The target is a WXG100 family type VII secretion target from Ruminococcus.

Target sequence: MSEHTIRAQTEHPEEAILAFSKELGEYVDTMSRLFLQLKQEHANMHDFWRGEQYDRFSAFLDATVADAVKQLKLLHAMEGDLARKAKLLREAQRQ

Starting nanobody, numbered sequentially along the chain: QVQLQESGGGLVQAGGSLRLSCAASGNIFSLRLMGWYRQAPGKEREFVAAIVSGGNTVYADSVKGRFTISRDNAKNTVYLQMNSLKPEDTAVYYCASILYDYWGQGTQVTVSS

Modelled complex:
Amino acid sequence: MSEHTIRAQTEHPEEAILAFSKELGEYVDTMSRLFLQLKQEHANMHDFWRGEQYDRFSAFLDATVADAVKQLKLLHAMEGDLARKAKLLREAQRQ
Amino acid sequence: QVQLQESGGGLVQAGGSLRLSCAASGNIFSLRLMGWYRQAPGKEREFVAAIVSGGNTVYADSVKGRFTISRDNAKNTVYLQMNSLKPEDTAVYYCASILYDYWGQGTQVTVSS
């Protein structure tokens, strides 16, 4: 992180909060896309891999993705909350 | 609550094109990851395509190169452009808010040979 970036974040906290909110949004987008791709690749493997070990892997993967989706929803909510907080702080500083 | 309404389905000959639309209303917070699924009679619902709010996309292998998903965030609308349609693309197509598991009512696409 550059010295100019650090200085801007400490002098304008609402701008730093908004920038972090945008980074969370990009993370949510990227991880959502990657989990969909992972599920798709797993489904494609059924053409080549069958049986009890595949079924156990599938159950593990389904549970893992479900947990990840729960966390992505929380991060998405945090993104929205931070954006709203940044707007409120900006308006309060102008008053 | 999000309401998702698909439109644009219909009957088309093989090799033809259709454009599906999905209009969203209500709490737009849930529209981060939007996509299309389809279900043919007697089959399980399958993934077709998805798009994140930033524009990046994911496609099922069976539709890659033929279908294009896009979105207009100002209109809260997601589109599926379907080209080079085949009889095996015949299905009810559902719009979804994938992270939040909201679904539309579906629109029928029928591709005749």
């Amino acid at each position: 992180m550059s010295e100019h970036t650090i200085r801007a974040q400490t002098e304008h906290p609402e701008e730093a909060i908004l920038a972090f909110s945008k980074e969370l949004g990009e993370y949510v987008d990227t991880m959502s896309r990657l989990f969909l791709q992972l599920k798709q690749e797993h489904a494609n493997m059924h053409d080549f891999w069958r049986g009890e070990q595949y079924d156990r892997f599938s159950a593990f993967l389904d549970a893992t993705v479900a947990d990840a989706v729960k966390q992505l929803k929380l991060l998405h909510a945090m993104e929205g909350d931070l954006a709203r907080k940044a707007k409120l702080l900006r308006e309060a500083q102008r008053q | 609550q999000v309401q998702l309404q698909e439109s644009g389905g219909g009957l088309v000959q093989a090799g033809g094109s259709l454009r599906l639309s999905c209009a969203a209303s209500g709490n737009i917070f849930s529209l981060r990851l939007m996509g299309w699924y389809r279900q043919a009679p007697g089959k399980e619902r399958e993934f077709v395509a998805a798009i994140v709010s930033g524009g990046n996309t994911v496609y099922a292998d069976s539709v890659k190169g033929r279908f294009t998903i896009s979105r207009d965030n100002a209109k809260n609308t997601v589109y599926l452009q379907m080209n080079s349609l085949k009889p095996e693309d015949t299905a009810v197509y559902y719009c979804a808010s994938i992270l939040y598991d909201y679904w539309g009512q579906g629109t029928q696409v029928t591709v005749s040979s």

All structures and binding outcomes here were computed rather than measured.

## Mutant 1: V52H

The binder's Val52, in CDR2, rested against the target's Asp29. The thing to know about V52H is that it greatly weakened the predicted interaction relative to the starting design, our first reference. The mutant had no reliable docked position, so its contacts could not be read. Possibly the ring took up more room without offering a compensating interaction.

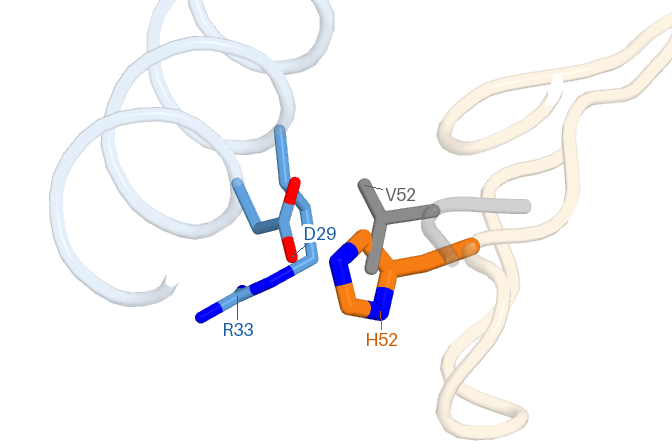
V52H near the target's Asp29 and Arg33, with the old side chain gray, the new one orange and target residues blue. In every panel, a dashed line is a polar contact in that particular model; the text counts only contacts that most of the models share.

## Mutant 2: L99I

Leu99, in the binder's CDR3, touched the target's Val69 and hydrogen-bonded through its backbone to Lys73. With L99I introduced, predicted affinity fell, and the binder's placement became uncertain. Isoleucine is similarly hydrophobic but branches closer to the backbone, so shape probably mattered here.

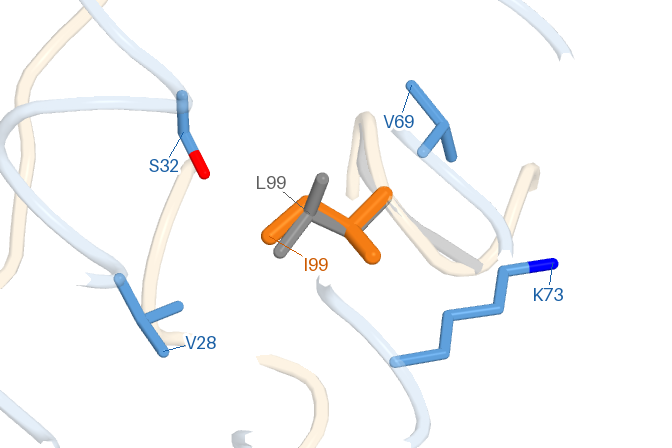
L99I with the target's Val28, Ser32, Val69 and Lys73.

## Mutant 3: V52I

This change lengthened the binder's Val52, which lay against the target's Asp29, by one carbon. For V52I, expected binding was much weaker than the reference's. No dependable complex emerged, but extra hydrocarbon may have been a poor match for this charged patch.

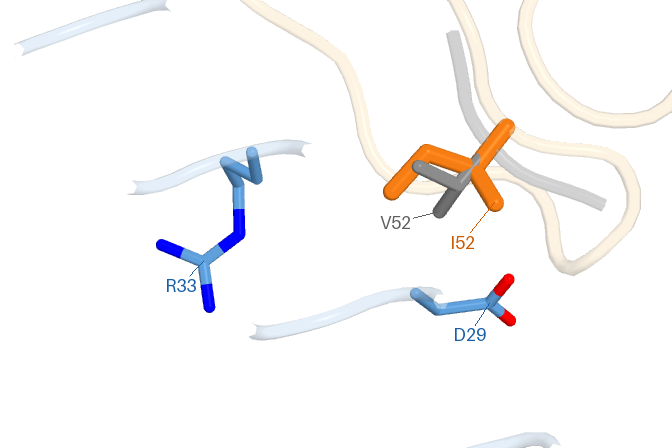
V52I beside the target's Asp29 and Arg33.

## Mutant 4: G54N

The backbone of the binder's Gly54, in CDR2, formed a hydrogen bond with the target's Asp29. Changing it to asparagine lowered the modelled affinity and left the binding mode unresolved. Glycine permits tight turns, and a side chain may have disturbed the one facing Asp29.

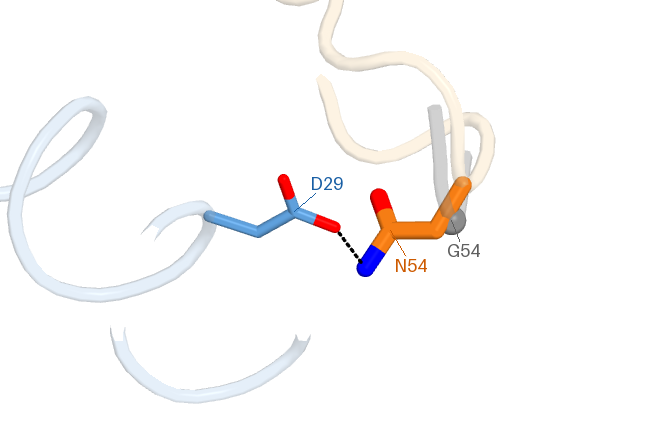
G54N and the target's Asp29.

## Mutant 5: F29Y

Phe29, in the binder's CDR1, lay against the target's His76 and Ala77. Following F29Y, the target was predicted to be bound less well than by the reference. The geometry was too uncertain to interpret, though the added hydroxyl might have been crowded or lacked a hydrogen-bond partner.

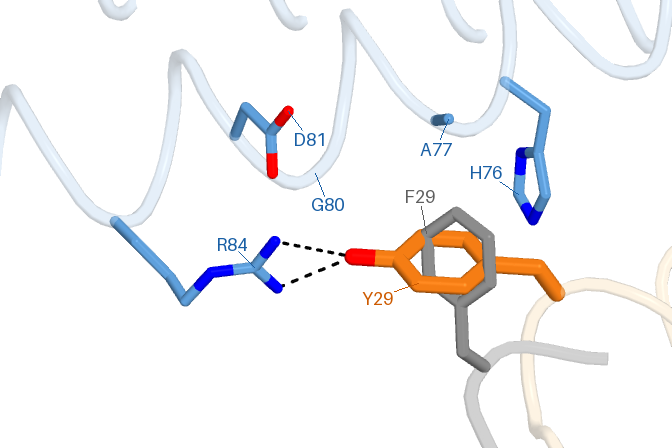
F29Y with the target's His76, Ala77, Gly80, Asp81 and Arg84.

## Mutant 6: S30T

The binder's Ser30, also in CDR1, had no consistent contact with the target. What mattered about S30T was that it strengthened the predicted interaction, making this mutant the new reference.

Thr30 made no lasting contact either, although the binder's framework residue Phe47 now met the target's Leu36. The local contacts don't explain the gain. Threonine's branched side chain may have steadied the loop and shifted how the binder sat.

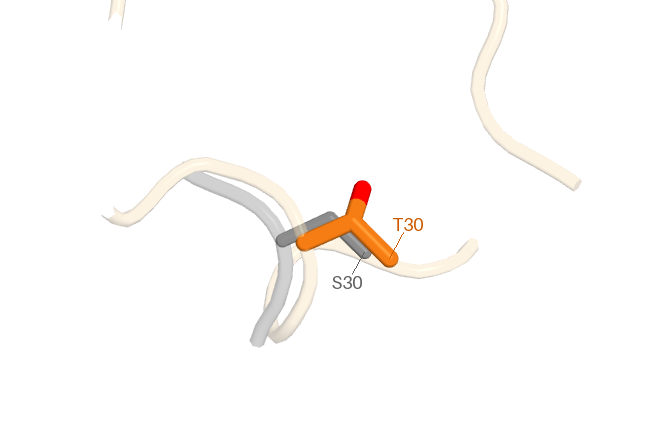
S30T, with no target residue near enough to draw.

## Mutant 7: V52E

On the S30T background, the binder's Val52 still leaned on the target's Asp29. With V52E introduced, predicted affinity held about steady, and the reference was kept.

Glu52 touched the target's Asp29 and Arg33, forming a salt bridge with the arginine while sitting close to the aspartate's like charge. Elsewhere, the binder's Asn56 reached Arg33, its Leu99 reached Lys73 and its Phe29 backbone bonded to His76, while its Ile98 lost Leu36. Attraction and repulsion plausibly came close to cancelling.

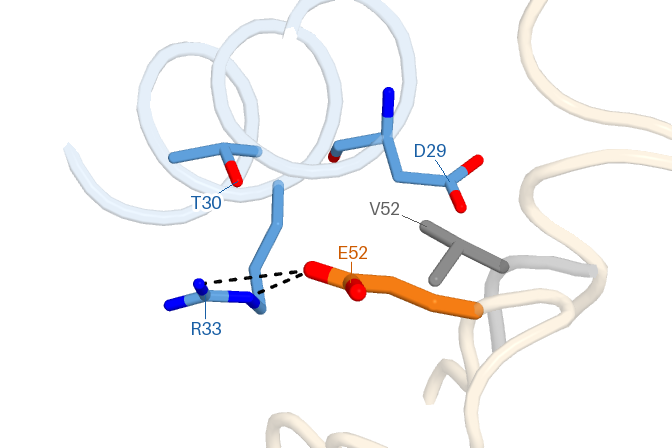
V52E among the target's Asp29, Thr30 and Arg33.

## Mutant 8: T57D

The binder's Thr57, in CDR2, only grazed the target's Arg33. For T57D, expected binding was weaker than the reference's. Asp57 stayed just as peripheral and formed no salt bridge, while the binder's Phe29 lost the target's Ala77. Threonine suits a beta strand, so the cost may have arisen within the binder itself.

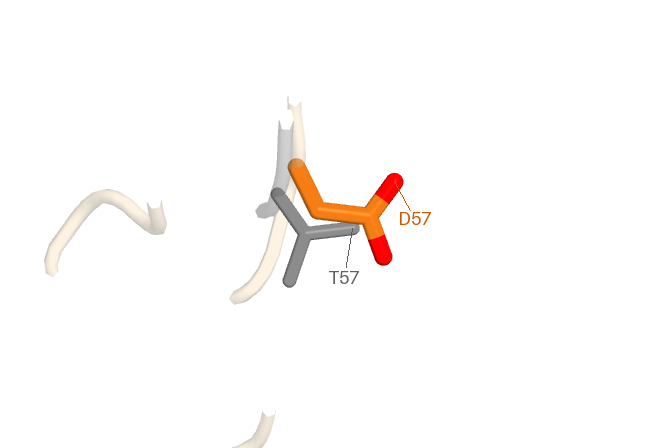
T57D, with no target residue within drawing range.

## Mutant 9: V52R

Here arginine replaced the binder's Val52, next to the target's Asp29. Through this change, modelled affinity fell sharply, and no trustworthy arrangement was found. Pairing with Asp29 might look attractive, but the target's Arg33 was also nearby and could have repelled a long, positive side chain.

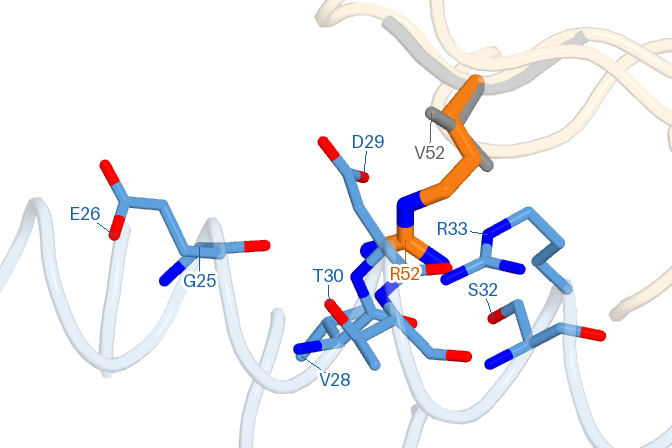
V52R laid onto the earlier design's pose, with target residues including Asp29, Ser32 and Arg33.

## Mutant 10: A50H

Ala50, at the start of the binder's CDR2, brushed the target's Leu36. Following A50H, the target was predicted to be bound far less well than by the reference. The mutant could not be placed with confidence. Alanine's small size may have been what let the target's helix lie close.

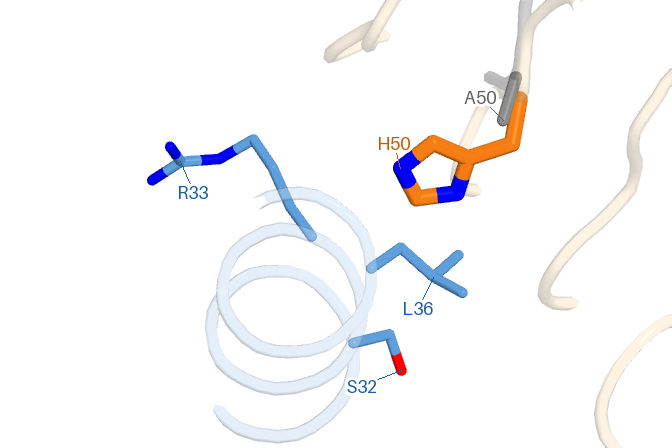
A50H with the target's Ser32, Arg33 and Leu36.

## Mutant 11: L99D

In the reference, the binder's Leu99 sat against the target's Val69. The main point about L99D is that it severely weakened the predicted interaction. Without a settled complex the cause is an inference, but a short, charged group would replace hydrophobic packing poorly. Together with L99I, this suggested a need for both leucine's character and its shape.

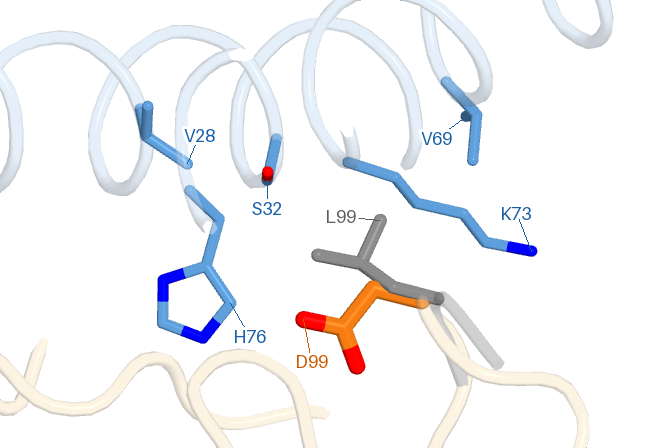
L99D with the target's Val28, Ser32, Val69, Lys73 and His76.

## Mutant 12: T57Y

This change put an aromatic ring at the binder's Thr57, which made only glancing contact with the target's Arg33. With T57Y introduced, predicted affinity dropped steeply and the docking became unreliable. So slight a contact can't explain that. As with T57D, threonine may have been supporting the shape of CDR2.

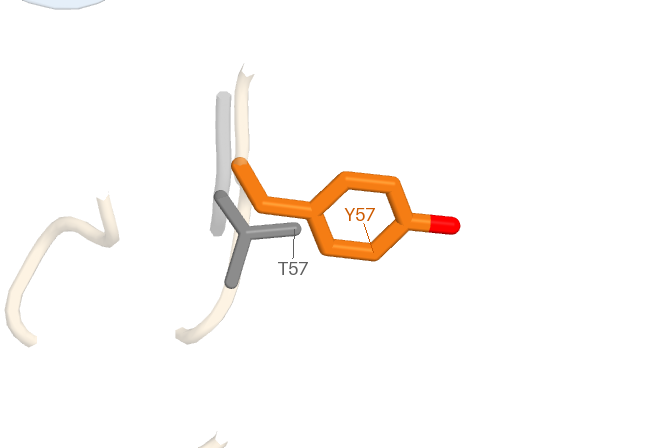
T57Y, with no target residue close enough to show.

## Mutant 13: V52Y

Tyrosine was next in place of the binder's Val52, the neighbor of the target's Asp29. For V52Y, expected binding was far weaker than the reference's, with no well-defined binding mode. Like histidine and isoleucine, it probably added bulk without the salt bridge that compensated for glutamate.

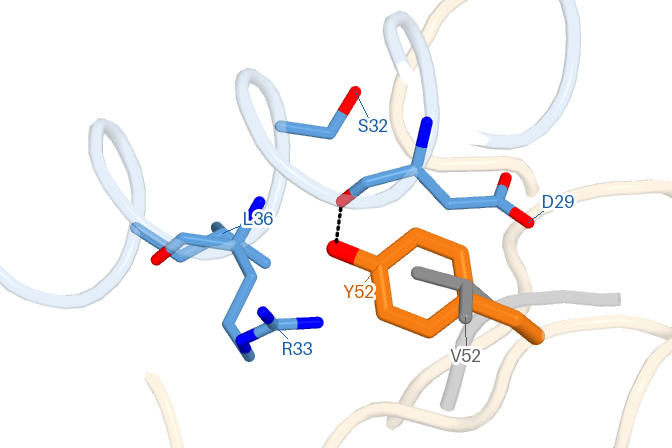
V52Y with the target's Asp29, Ser32, Arg33 and Leu36.

## Mutant 14: V52D

The binder's Val52, still against the target's Asp29, now became aspartate. With the binder modified this way, predicted affinity rose, and S30T plus V52D became the reference.

Asp52 formed a salt bridge with the target's Arg33 while staying in contact with the like-charged Asp29. The binder's Asn56 gained Arg33 and its Leu99 gained Lys73, whereas its Ile98 lost Leu36 and its Asp61 lost a hydrogen bond to Asn44. Aspartate likely offered glutamate's pairing in a side chain nearer valine's size.

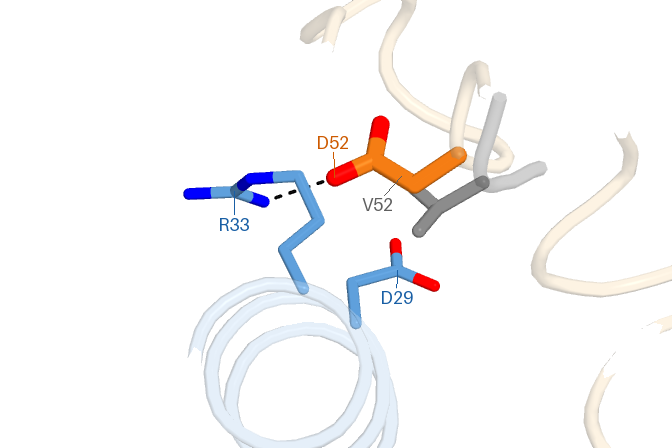
V52D beside the target's Asp29 and Arg33.

## Mutant 15: Y100D

Tyr100, in the binder's CDR3, lay against the target's Lys73 and His76 and hydrogen-bonded to the histidine. Following Y100D, the target was predicted to be bound better than by the reference, and the change was carried forward.

Asp100 kept a hydrogen bond to His76 without the ring's packing. Contacts around CDR1 shifted too. The binder's Phe29 traded the target's Ala77 for Glu79, and its Leu33 gained a backbone hydrogen bond to Asp29. Its Arg32 now rested on Asp29, losing both their salt bridge and a bond to the Gly25 backbone. The smaller residue may have let the binder settle differently, with its charge suiting the area near Lys73.

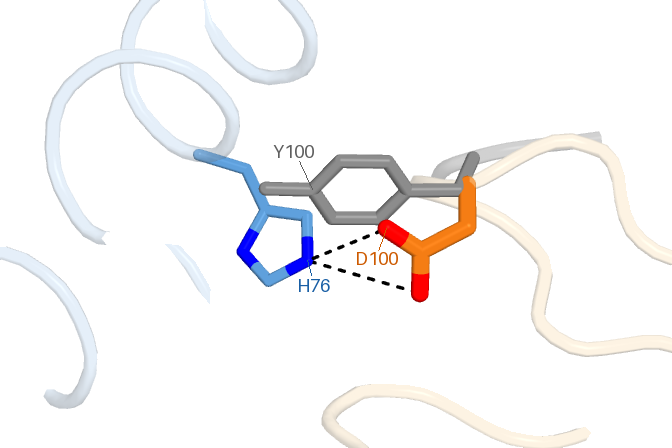
Y100D at the target's His76, with the old binder laid onto the new pose.

## Mutant 16: T30E

In the current reference, the binder's Thr30 just skimmed the target's His76. The thing to know about T30E is that it left the predicted interaction about the same, so it was not adopted. Glu30 lightly touched the target's His76 and Glu79, and the binder's Asp61 lost its bond to Asn44, which had reappeared in the reference. This edge position apparently tolerated a charge.

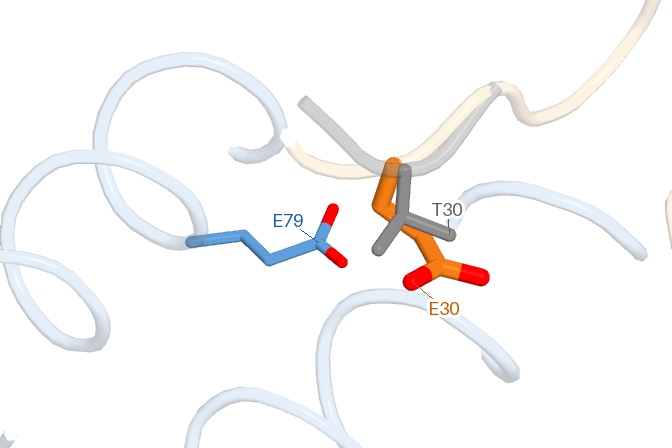
T30E near the target's Glu79.

## The final design and what the target wants

The best design combined S30T, V52D and Y100D: QVQLQESGGGLVQAGGSLRLSCAASGNIFTLRLMGWYRQAPGKEREFVAAIDSGGNTVYADSVKGRFTISRDNAKNTVYLQMNSLKPEDTAVYYCASILDDYWGQGTQVTVSS

It was predicted to bind far better than the start, with moderate confidence in the modelled interface.

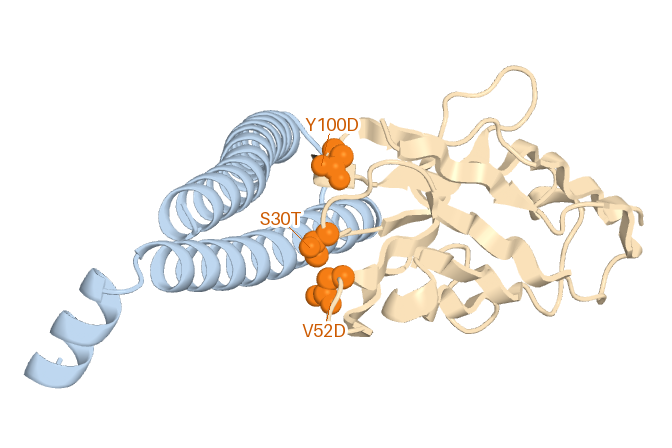
The final complex, with the target pale blue, the binder pale orange and the changed side chains as orange spheres.

The predictions favored a binder that covered two helical stretches of the target. Along the first, the target's Asp29 and Arg33 called for a short acidic residue at binder position 52 to pair with the arginine, alongside Ser53 and the Leu33 backbone bonding to the aspartate. The binder's Phe47 and Val58 covered the target's Leu36, and its Asp61 bonded to Asn44, though those positions were never varied.

Along the second, the predictions favored phenylalanine at binder position 29, against the target's His76, Glu79, Gly80 and Ala83, and aspartate at 100, bonding to His76. The binder's Arg32 and Asp101, also unvaried, formed salt bridges with Glu79 and Lys73 respectively. Leucine was preferred at 99, where it spanned both stretches, from the target's Val28 and Ser32 to Leu72, Lys73 and His76.

Away from the main contacts, the models favored keeping the binder's Ala50, Gly54 and Thr57, with threonine or glutamate at 30. They argued against larger neutral or positive residues at 52, histidine at 50, aspartate at 57 or 99, and tyrosine at 57. Even the conservative-looking F29Y and L99I were predicted to cost affinity.